The target is the lichenan-specific phosphotransferase enzyme IIA component from Bacillota.

Target sequence: MDIEEVSFQIILHGGNARNLAMEAIRHAKVREFEAANQKIQEANEEMSKAHRFQTDLIQGEARGEKIEIRLLLIHAQDHLMNAMTVVDLAEEVIELHNKIK

Starting nanobody, numbered sequentially along the chain: QVQLVETGGGLVQPGGSLKLSCAASGSISGINAMGWYRQAPGKQRELVATMINGKYIISEDSVKGRFTISRDNAKNTVYLQMNSLKPEDTAVYYCNAVNLRLLEDNYWGQGTQVTVSS

Predicted complex (target, then binder):
């Protein structure tokens, strides 16, 4: 398993998810809640893709594949955790906009 | 120190259904991914489906639409509903629990046999 490729894929899909979450917030600001929810659904699909690469790493290690901890992988993990937080907060922001009249 | 207990395996005819359960106990506070892998004789263990943070689902294409993963957070239990079972689904099914945030704490159950045969 190529750590650089896995790290790149985590960053890519995490970044996509973060961007989609921000789009969802923009929709909610103009009360387009169906579009906002659709963007969140797309963000969740991208998060699942990123998490598959994480899962492949840990299960490869369980099979005896050594994980070399490199700065790029650390960066990818940070990116993914930040994206996850943005998606979660975007859902909360959408809910708040829905409640404001 | 996480213990995983699987139940629900068995022998079933093609087209049948089974529901697997995996209950987690012990020091589970860091565990954020739980799910199912399977290993057929002579093959590598492969992902079936896993749920991350109670929200994100990954699953193999060959089981999409037939297998559904779900979770009861109060019981720390993950379920795999398996419908439209085929002979190629025959395998030992293992529960897995992982801390994906830290890429560590990878736990496995003992496995439960699923056999799909006439």
């Amino acid at each position: 398993m190529d750590i650089e490729e896995v790290s790149f894929q985590i960053i890519l899909h995490g970044g996509n998810a973060r961007n989609l979450a921000m789009e969802a917030i923009r929709h909610a600001k103009v009360r387009e809640f169906e579009a906002a929810n659709q963007k969140i659904q797309e963000a969740n699909e991208e998060m699942s893709k990123a998490h598959r690469f994480q899962t492949d790493l840990i299960q490869g290690e369980a099979r005896g594949e050594k994980i070399e901890i490199r700065l790029l992988l650390i960066h990818a993990q940070d990116h993914l955790m930040n994206a996850m937080t943005v998606v979660d907060l975007a859902e909360e922001v959408i809910e708040l906009h829905n409640k404001i009249k | 120190q996480v213990q995983l207990v699987e139940t629900g395996g068995g022998l079933v005819q093609p087209g049948g259904s089974l529901k697997l359960s995996c209950a987690a106990s012990g020091s589970i506070s860091g565990i954020n991914a739980m799910g199912w892998y399977r290993q057929a004789p002579g093959k590598q263990r492969e992902l079936v489906a896993t749920m991350i943070n109670g929200k994100y689902i990954i699953s193999e294409d060959s089981v999409k639409g037939r297998f559904t993963i779900s979770r009861d957070n109060a019981k720390n239990t993950v379920y795999l509903q398996m419908n439209s079972l085929k002979p190629e689904d025959t395998a030992v099914y293992y529960c897995n629990a992982v801390n994906l945030r830290l890429l560590e704490d990878n736990y496995w159950g003992q496995g439960t046999q699923v056999t799909v045969s006439s």

All structures and effects here come from computational predictions of the complex, compared between variants, and none has been measured.

## Variant 1: S59T

S59T, in CDR2, is predicted to be tolerated. The binder's S59 makes a backbone hydrogen bond to target R52, whereas T59 has no consistent contact with the target. Threonine is still small and polar, and losing that bond has no clear cost here. The starting design remains the parent sequence.

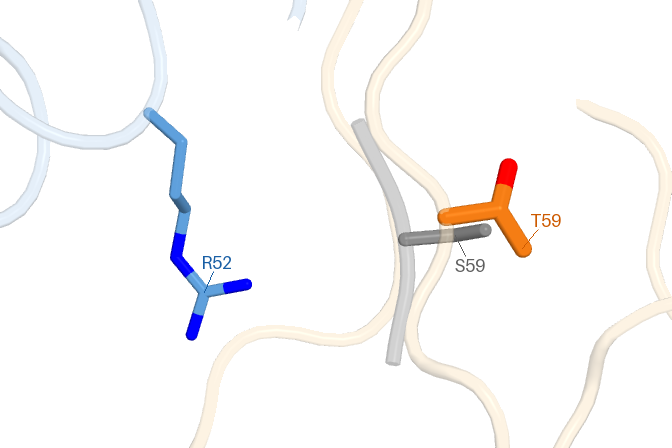
S59T beside target R52, with the old side chain in gray, the new one in orange and target residues in blue. These views use one predicted model apiece and draw its polar contacts as dashes; the description keeps to bonds found in a majority of the models.

## Variant 2: E104R

The CDR3 mutation E104R is predicted to be strongly advantageous. E104 only grazes target I58 and R104 makes no lasting contact, so a direct interaction does not explain the gain. Elsewhere, the binder's framework residue R45 picks up a backbone hydrogen bond to target R63. Removing a negative charge near a hydrophobic patch may let the nanobody settle better, though that is an inference. This variant becomes the parent sequence.

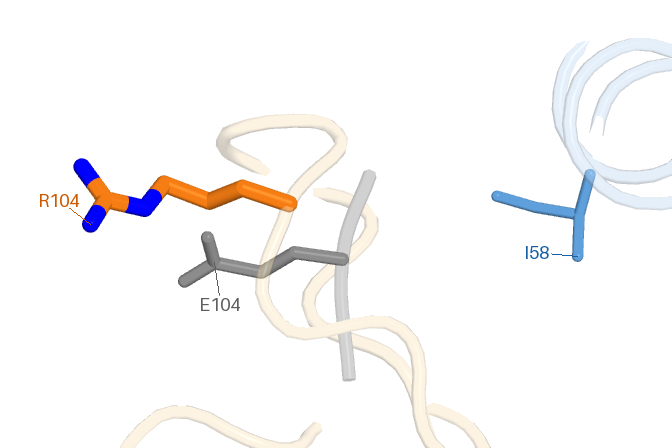
E104R with target I58.

## Variant 3: L100P

Placing proline in CDR3 with L100P is predicted to be damaging. L100 rests against target Q54 and I58, and its backbone hydrogen-bonds to target Q54 and Q77. P100 trades all of this for contact with target M81, and its binder neighbours R101 and L103 also let go of Q77.

Proline has no backbone NH and restricts the loop's shape, which probably disturbs this whole stretch. New contacts elsewhere, including a hydrogen bond from binder N53 to target D88, do not compensate, and the mutation is dropped.

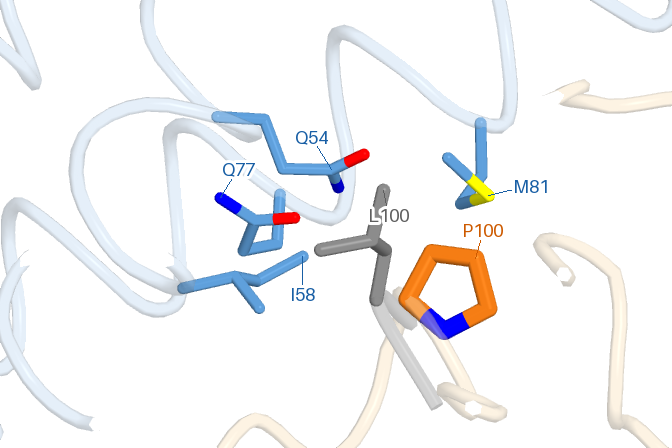
L100P among target Q54, I58, Q77 and M81.

## Variant 4: K55N

K55N, in CDR2, is predicted to be severely damaging. The lysine forms salt bridges with target D88 and E91, and with asparagine there the nanobody cannot be placed reliably on the target. A short, neutral amide offers neither the reach nor the charge to pair with these carboxylates, which suggests that K55 is an anchor. The parent sequence keeps it.

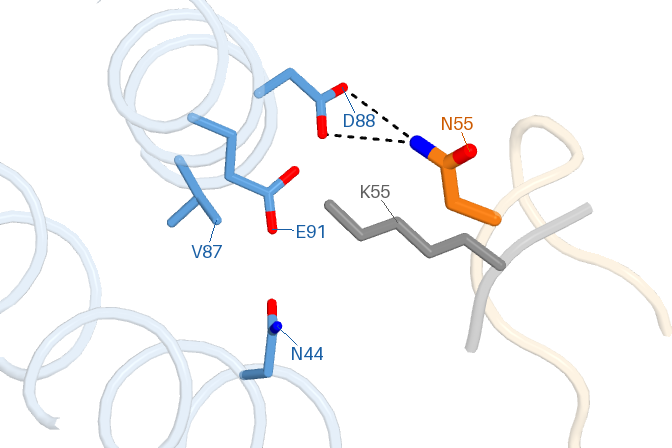
K55N with target N44, V87, D88 and E91.

## Variant 5: I31M, I58L and L103P

Together, I31M in CDR1, I58L in CDR2 and L103P in CDR3 are predicted to be highly damaging. Binder position 31 has no regular contact with either residue. The new L58 keeps the isoleucine's contacts with target S48, H51 and R52 and adds T55.

The larger change is at binder position 103, where leucine fills a patch of target L57, I69, L73 and Q77, while proline meets only target I58. The framework contacts also rearrange, with binder Q44 and R45 leaving target R63. Vacating the patch is a plausible cause, but the three effects cannot be separated. None of these mutations is kept.

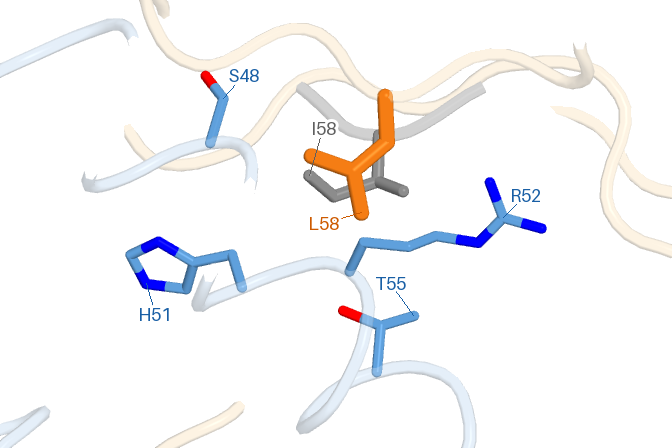
I58L against target S48, H51, R52 and T55.

## Variant 6: N53D

A heavily damaging effect is predicted for N53D in CDR2. N53 lies against target M84, which D53 only brushes, and the binder's framework again loses its contacts with target R63. Aspartate is nearly the same size as asparagine, so charge is the likelier problem: it puts a carboxylate beside a hydrophobic methionine and near the acidic target D88. N53 stays.

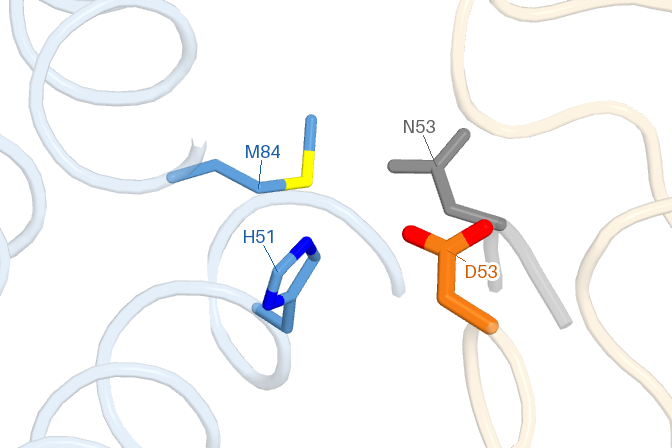
N53D near target H51 and M84.

## Variant 7: Y56R

Y56R, also in CDR2, is predicted to be very damaging. The tyrosine hydrogen-bonds to target N44 and spreads its ring across N44, M47 and H51. Arginine retains only the M47 contact, although it gains a salt bridge to target D88. Binder R45 also loses its backbone bond to target R63. An extra charge pair appears to be a poor exchange for a broad, well-seated ring, and the parent sequence is unchanged.

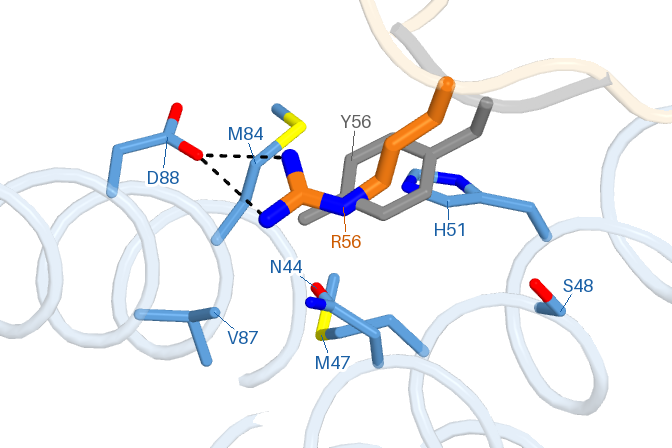
Y56R with target N44, M47, H51 and D88 among the surrounding residues.

## Variant 8: N53R

Arginine at binder position 53, N53R, is predicted to be tolerated. R53 preserves the contact with target M84 and adds a salt bridge to D88. Set beside N53D, this suggests that the site accepts a positive charge much more readily than a negative one. The bridge brings no clear gain, perhaps because binder K55 already pairs with D88, so the mutation is not carried forward.

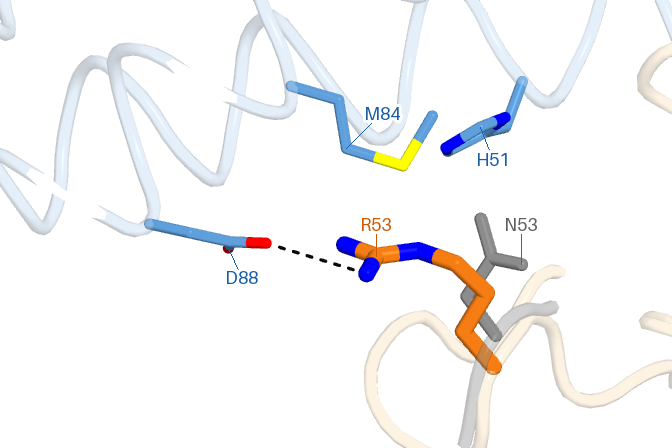
N53R with target H51, M84 and D88.

## Variant 9: Y56F, L100M and R101Y

The combination of Y56F in CDR2 with L100M and R101Y in CDR3 is predicted to be damaging. F56 covers the same target residues as tyrosine but lacks the hydroxyl that bonds to N44. M100 reproduces the leucine's contacts. Y101 keeps the arginine's backbone bond to target Q77 and its contact with M81, adds Q54, L80 and M84, and hydrogen-bonds to H51.

Meanwhile, binder L103 comes away from target L57, L73 and Q77. That loss and the missing hydroxyl may outweigh the new contacts, though no single mutation can be blamed. The set is discarded.

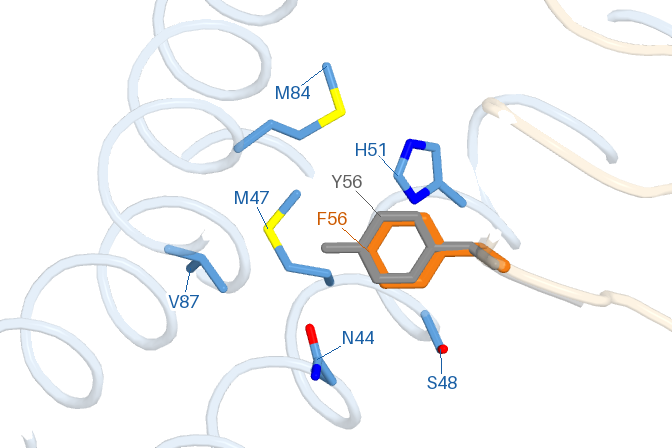
Y56F with target N44, M47 and H51 among the surrounding residues.

## Variant 10: N53Q, S59N and L100I

N53Q and S59N in CDR2, combined with L100I in CDR3, are predicted to be damaging. Locally, little changes. Q53 still touches target M84, and I100 keeps the leucine's contacts with target Q54, I58 and Q77. N59 makes a backbone hydrogen bond to target R52, which S59 only skims in the current parent sequence.

Binder Y56 gains contact with target M84, while binder L103 loses Q77. These small shifts do not clearly explain the result, and the parent sequence stands.

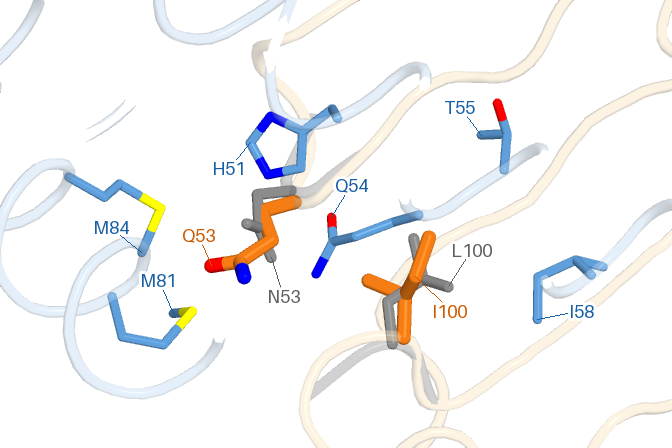
L100I and N53Q with target H51, Q54, T55, I58, M81 and M84.

## Variant 11: G54N, L102I and R104S

G54N in CDR2, together with L102I and R104S in CDR3, is predicted to be advantageous. None of the three old residues holds a consistent contact with the target, and of the new ones only I102 comes close, brushing target Q77. The contacts therefore leave the gain unexplained, although an effect on loop shape is possible.

Credit belongs to the set as a whole. It does show that arginine is not required at binder position 104, which fits the idea that removing glutamate was what helped earlier. All three mutations enter the parent sequence.

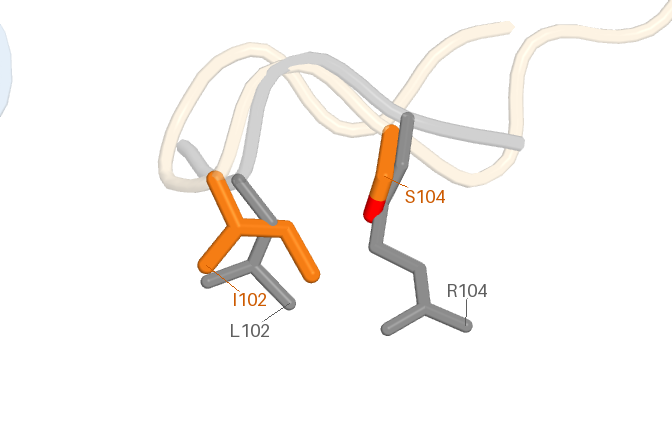
L102I and R104S, with no target residue close enough to be drawn.

## Variant 12: S59L

S59L, in CDR2, is predicted to be strongly damaging. In this parent sequence S59 has its backbone bond to target R52, and L59 makes no stable contact. Threonine lost the same bond without penalty, so that alone is unlikely to be the reason.

Here the framework shifts as well: binder R45 loses target R63, and binder L47 loses target T55 and Q59. A larger, hydrophobic side chain may alter how this side of the nanobody sits. Serine is retained.

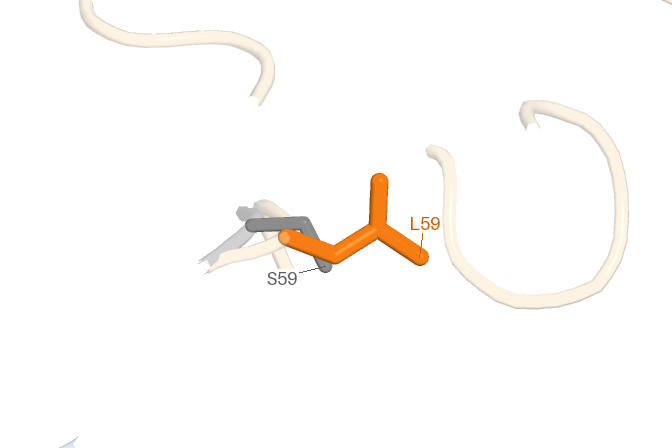
S59L with the old binder laid onto the new pose and no target residue close enough to be drawn.

## Variant 13: T50A, I58P and N106G

Combining T50A and I58P in CDR2 with N106G in CDR3 is predicted to be severely damaging, and no trustworthy arrangement of the complex emerges. In the parent sequence, T50 only grazes target T55, binder I58 sits against target S48, H51 and R52, and N106 hydrogen-bonds to target E61.

Proline could distort the strand carrying binder position 58, and glycine has no side chain to offer E61. Either could contribute, but their effects are not isolated. None of the three is adopted.

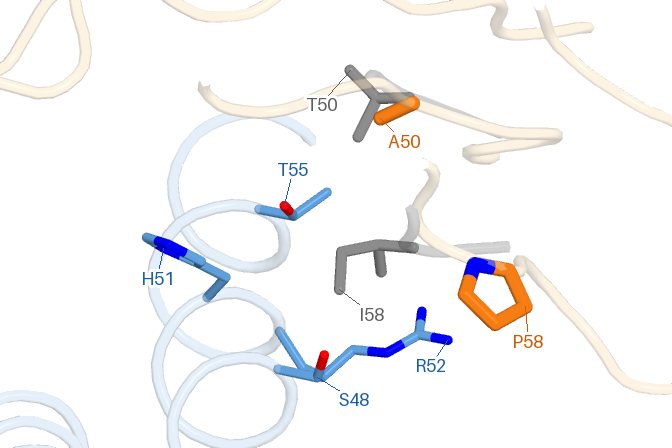
I58P and T50A laid onto the earlier design's pose, with target S48, H51, R52 and T55.

## Variant 14: L103A

Shortening a CDR3 side chain with L103A is predicted to be very damaging. Leucine nestles against target L57, L73 and Q77, whereas alanine makes only glancing contact with target I58. Binder R45 and L47 also lose their framework contacts.

This single mutation supports what the earlier combinations suggested: the largely hydrophobic patch seems to need a side chain long enough to fill it. L103 stays in the parent sequence.

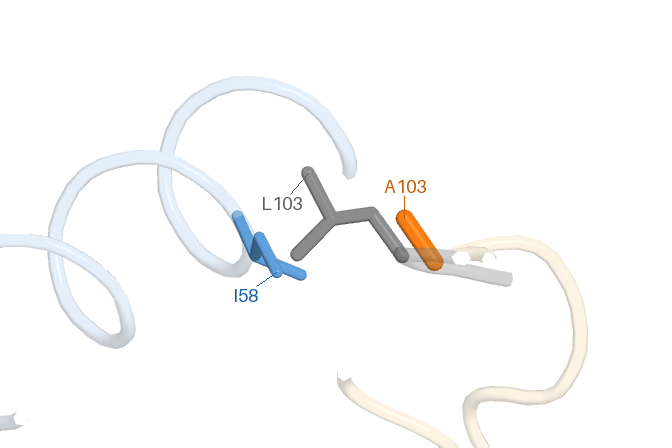
L103A with the old binder laid onto the new pose, beside target I58.

## Variant 15: I58Y

For I58Y in CDR2, the predicted effect is highly damaging. The binder's isoleucine fits against target S48, H51 and R52, but tyrosine reaches only R52. Binder R45 again loses target R63, and binder L47 loses T55 and Q59. The ring is probably too bulky to sit this close to the helix without displacing the nanobody, and the mutation is dropped.

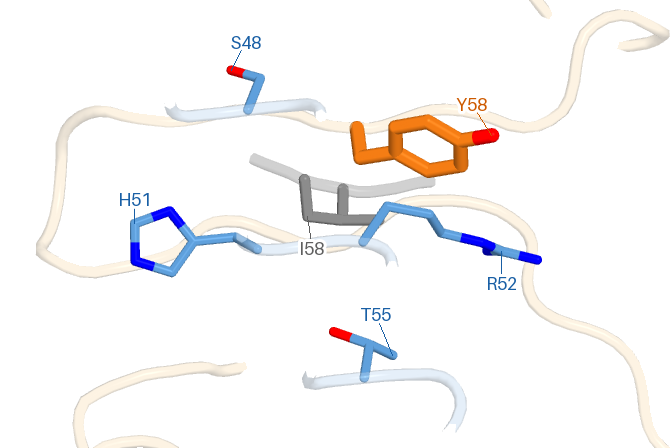
I58Y against target S48, H51, R52 and T55.

## Variant 16: Y56N, L103F and N106F

Y56N in CDR2, with L103F and N106F in CDR3, is predicted to be severely damaging, leaving the binder without a dependable placement. Asparagine removes the ring that covers target N44, M47 and H51. F103 puts a larger, rigid group where leucine meets target L57, L73 and Q77, and F106 cannot make the side-chain hydrogen bond that asparagine can offer target E61. With three contact sites altered at once, the cause is uncertain. The parent sequence is kept.

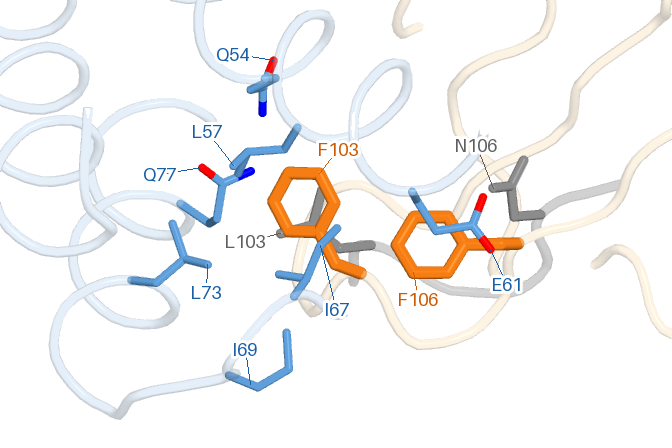
L103F and N106F with target Q54, L57, E61, I67, I69, L73 and Q77.

## What the predictions favor

The best design overall is variant 11, which differs from the start by G54N, L102I and E104S and is predicted to be far better.

Final sequence: QVQLVETGGGLVQPGGSLKLSCAASGSISGINAMGWYRQAPGKQRELVATMINNKYIISEDSVKGRFTISRDNAKNTVYLQMNSLKPEDTAVYYCNAVNLRILSDNYWGQGTQVTVSS

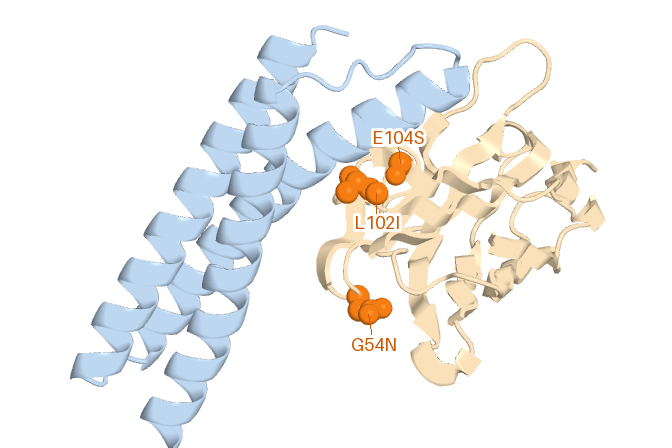
The whole final complex, with the target in pale blue, the binder in pale orange and side chains that differ from the start as orange spheres.

In CDR2, the predictions favor a long, positive side chain at K55 to meet target D88 and E91, a tyrosine ring at position 56 over target N44, M47 and H51, and a compact aliphatic residue at position 58 against target S48, H51 and R52. Binder position 53 accepts asparagine or arginine beside target M84, and position 59 suits serine or threonine.

In CDR3, they favor leucine at position 103 for the patch of target L57, L73 and Q77, and a backbone at positions 100 and 101 that can hydrogen-bond to target Q54 and Q77. The best design also keeps binder N106 bonded to target E61 and binder E60 paired with target R52. Its framework residues R45 and L47 meet target R63, T55 and Q59, contacts that many damaging variants lose.

The predictions argue against acidic residues at binder positions 53 and 104, proline at 100, a bulky ring at 58, leucine at 59, and shortening K55 or L103. Extra salt bridges or contacts do not pay off when they displace existing ones, and the predicted gains all come from mutations at positions that hardly touch the target.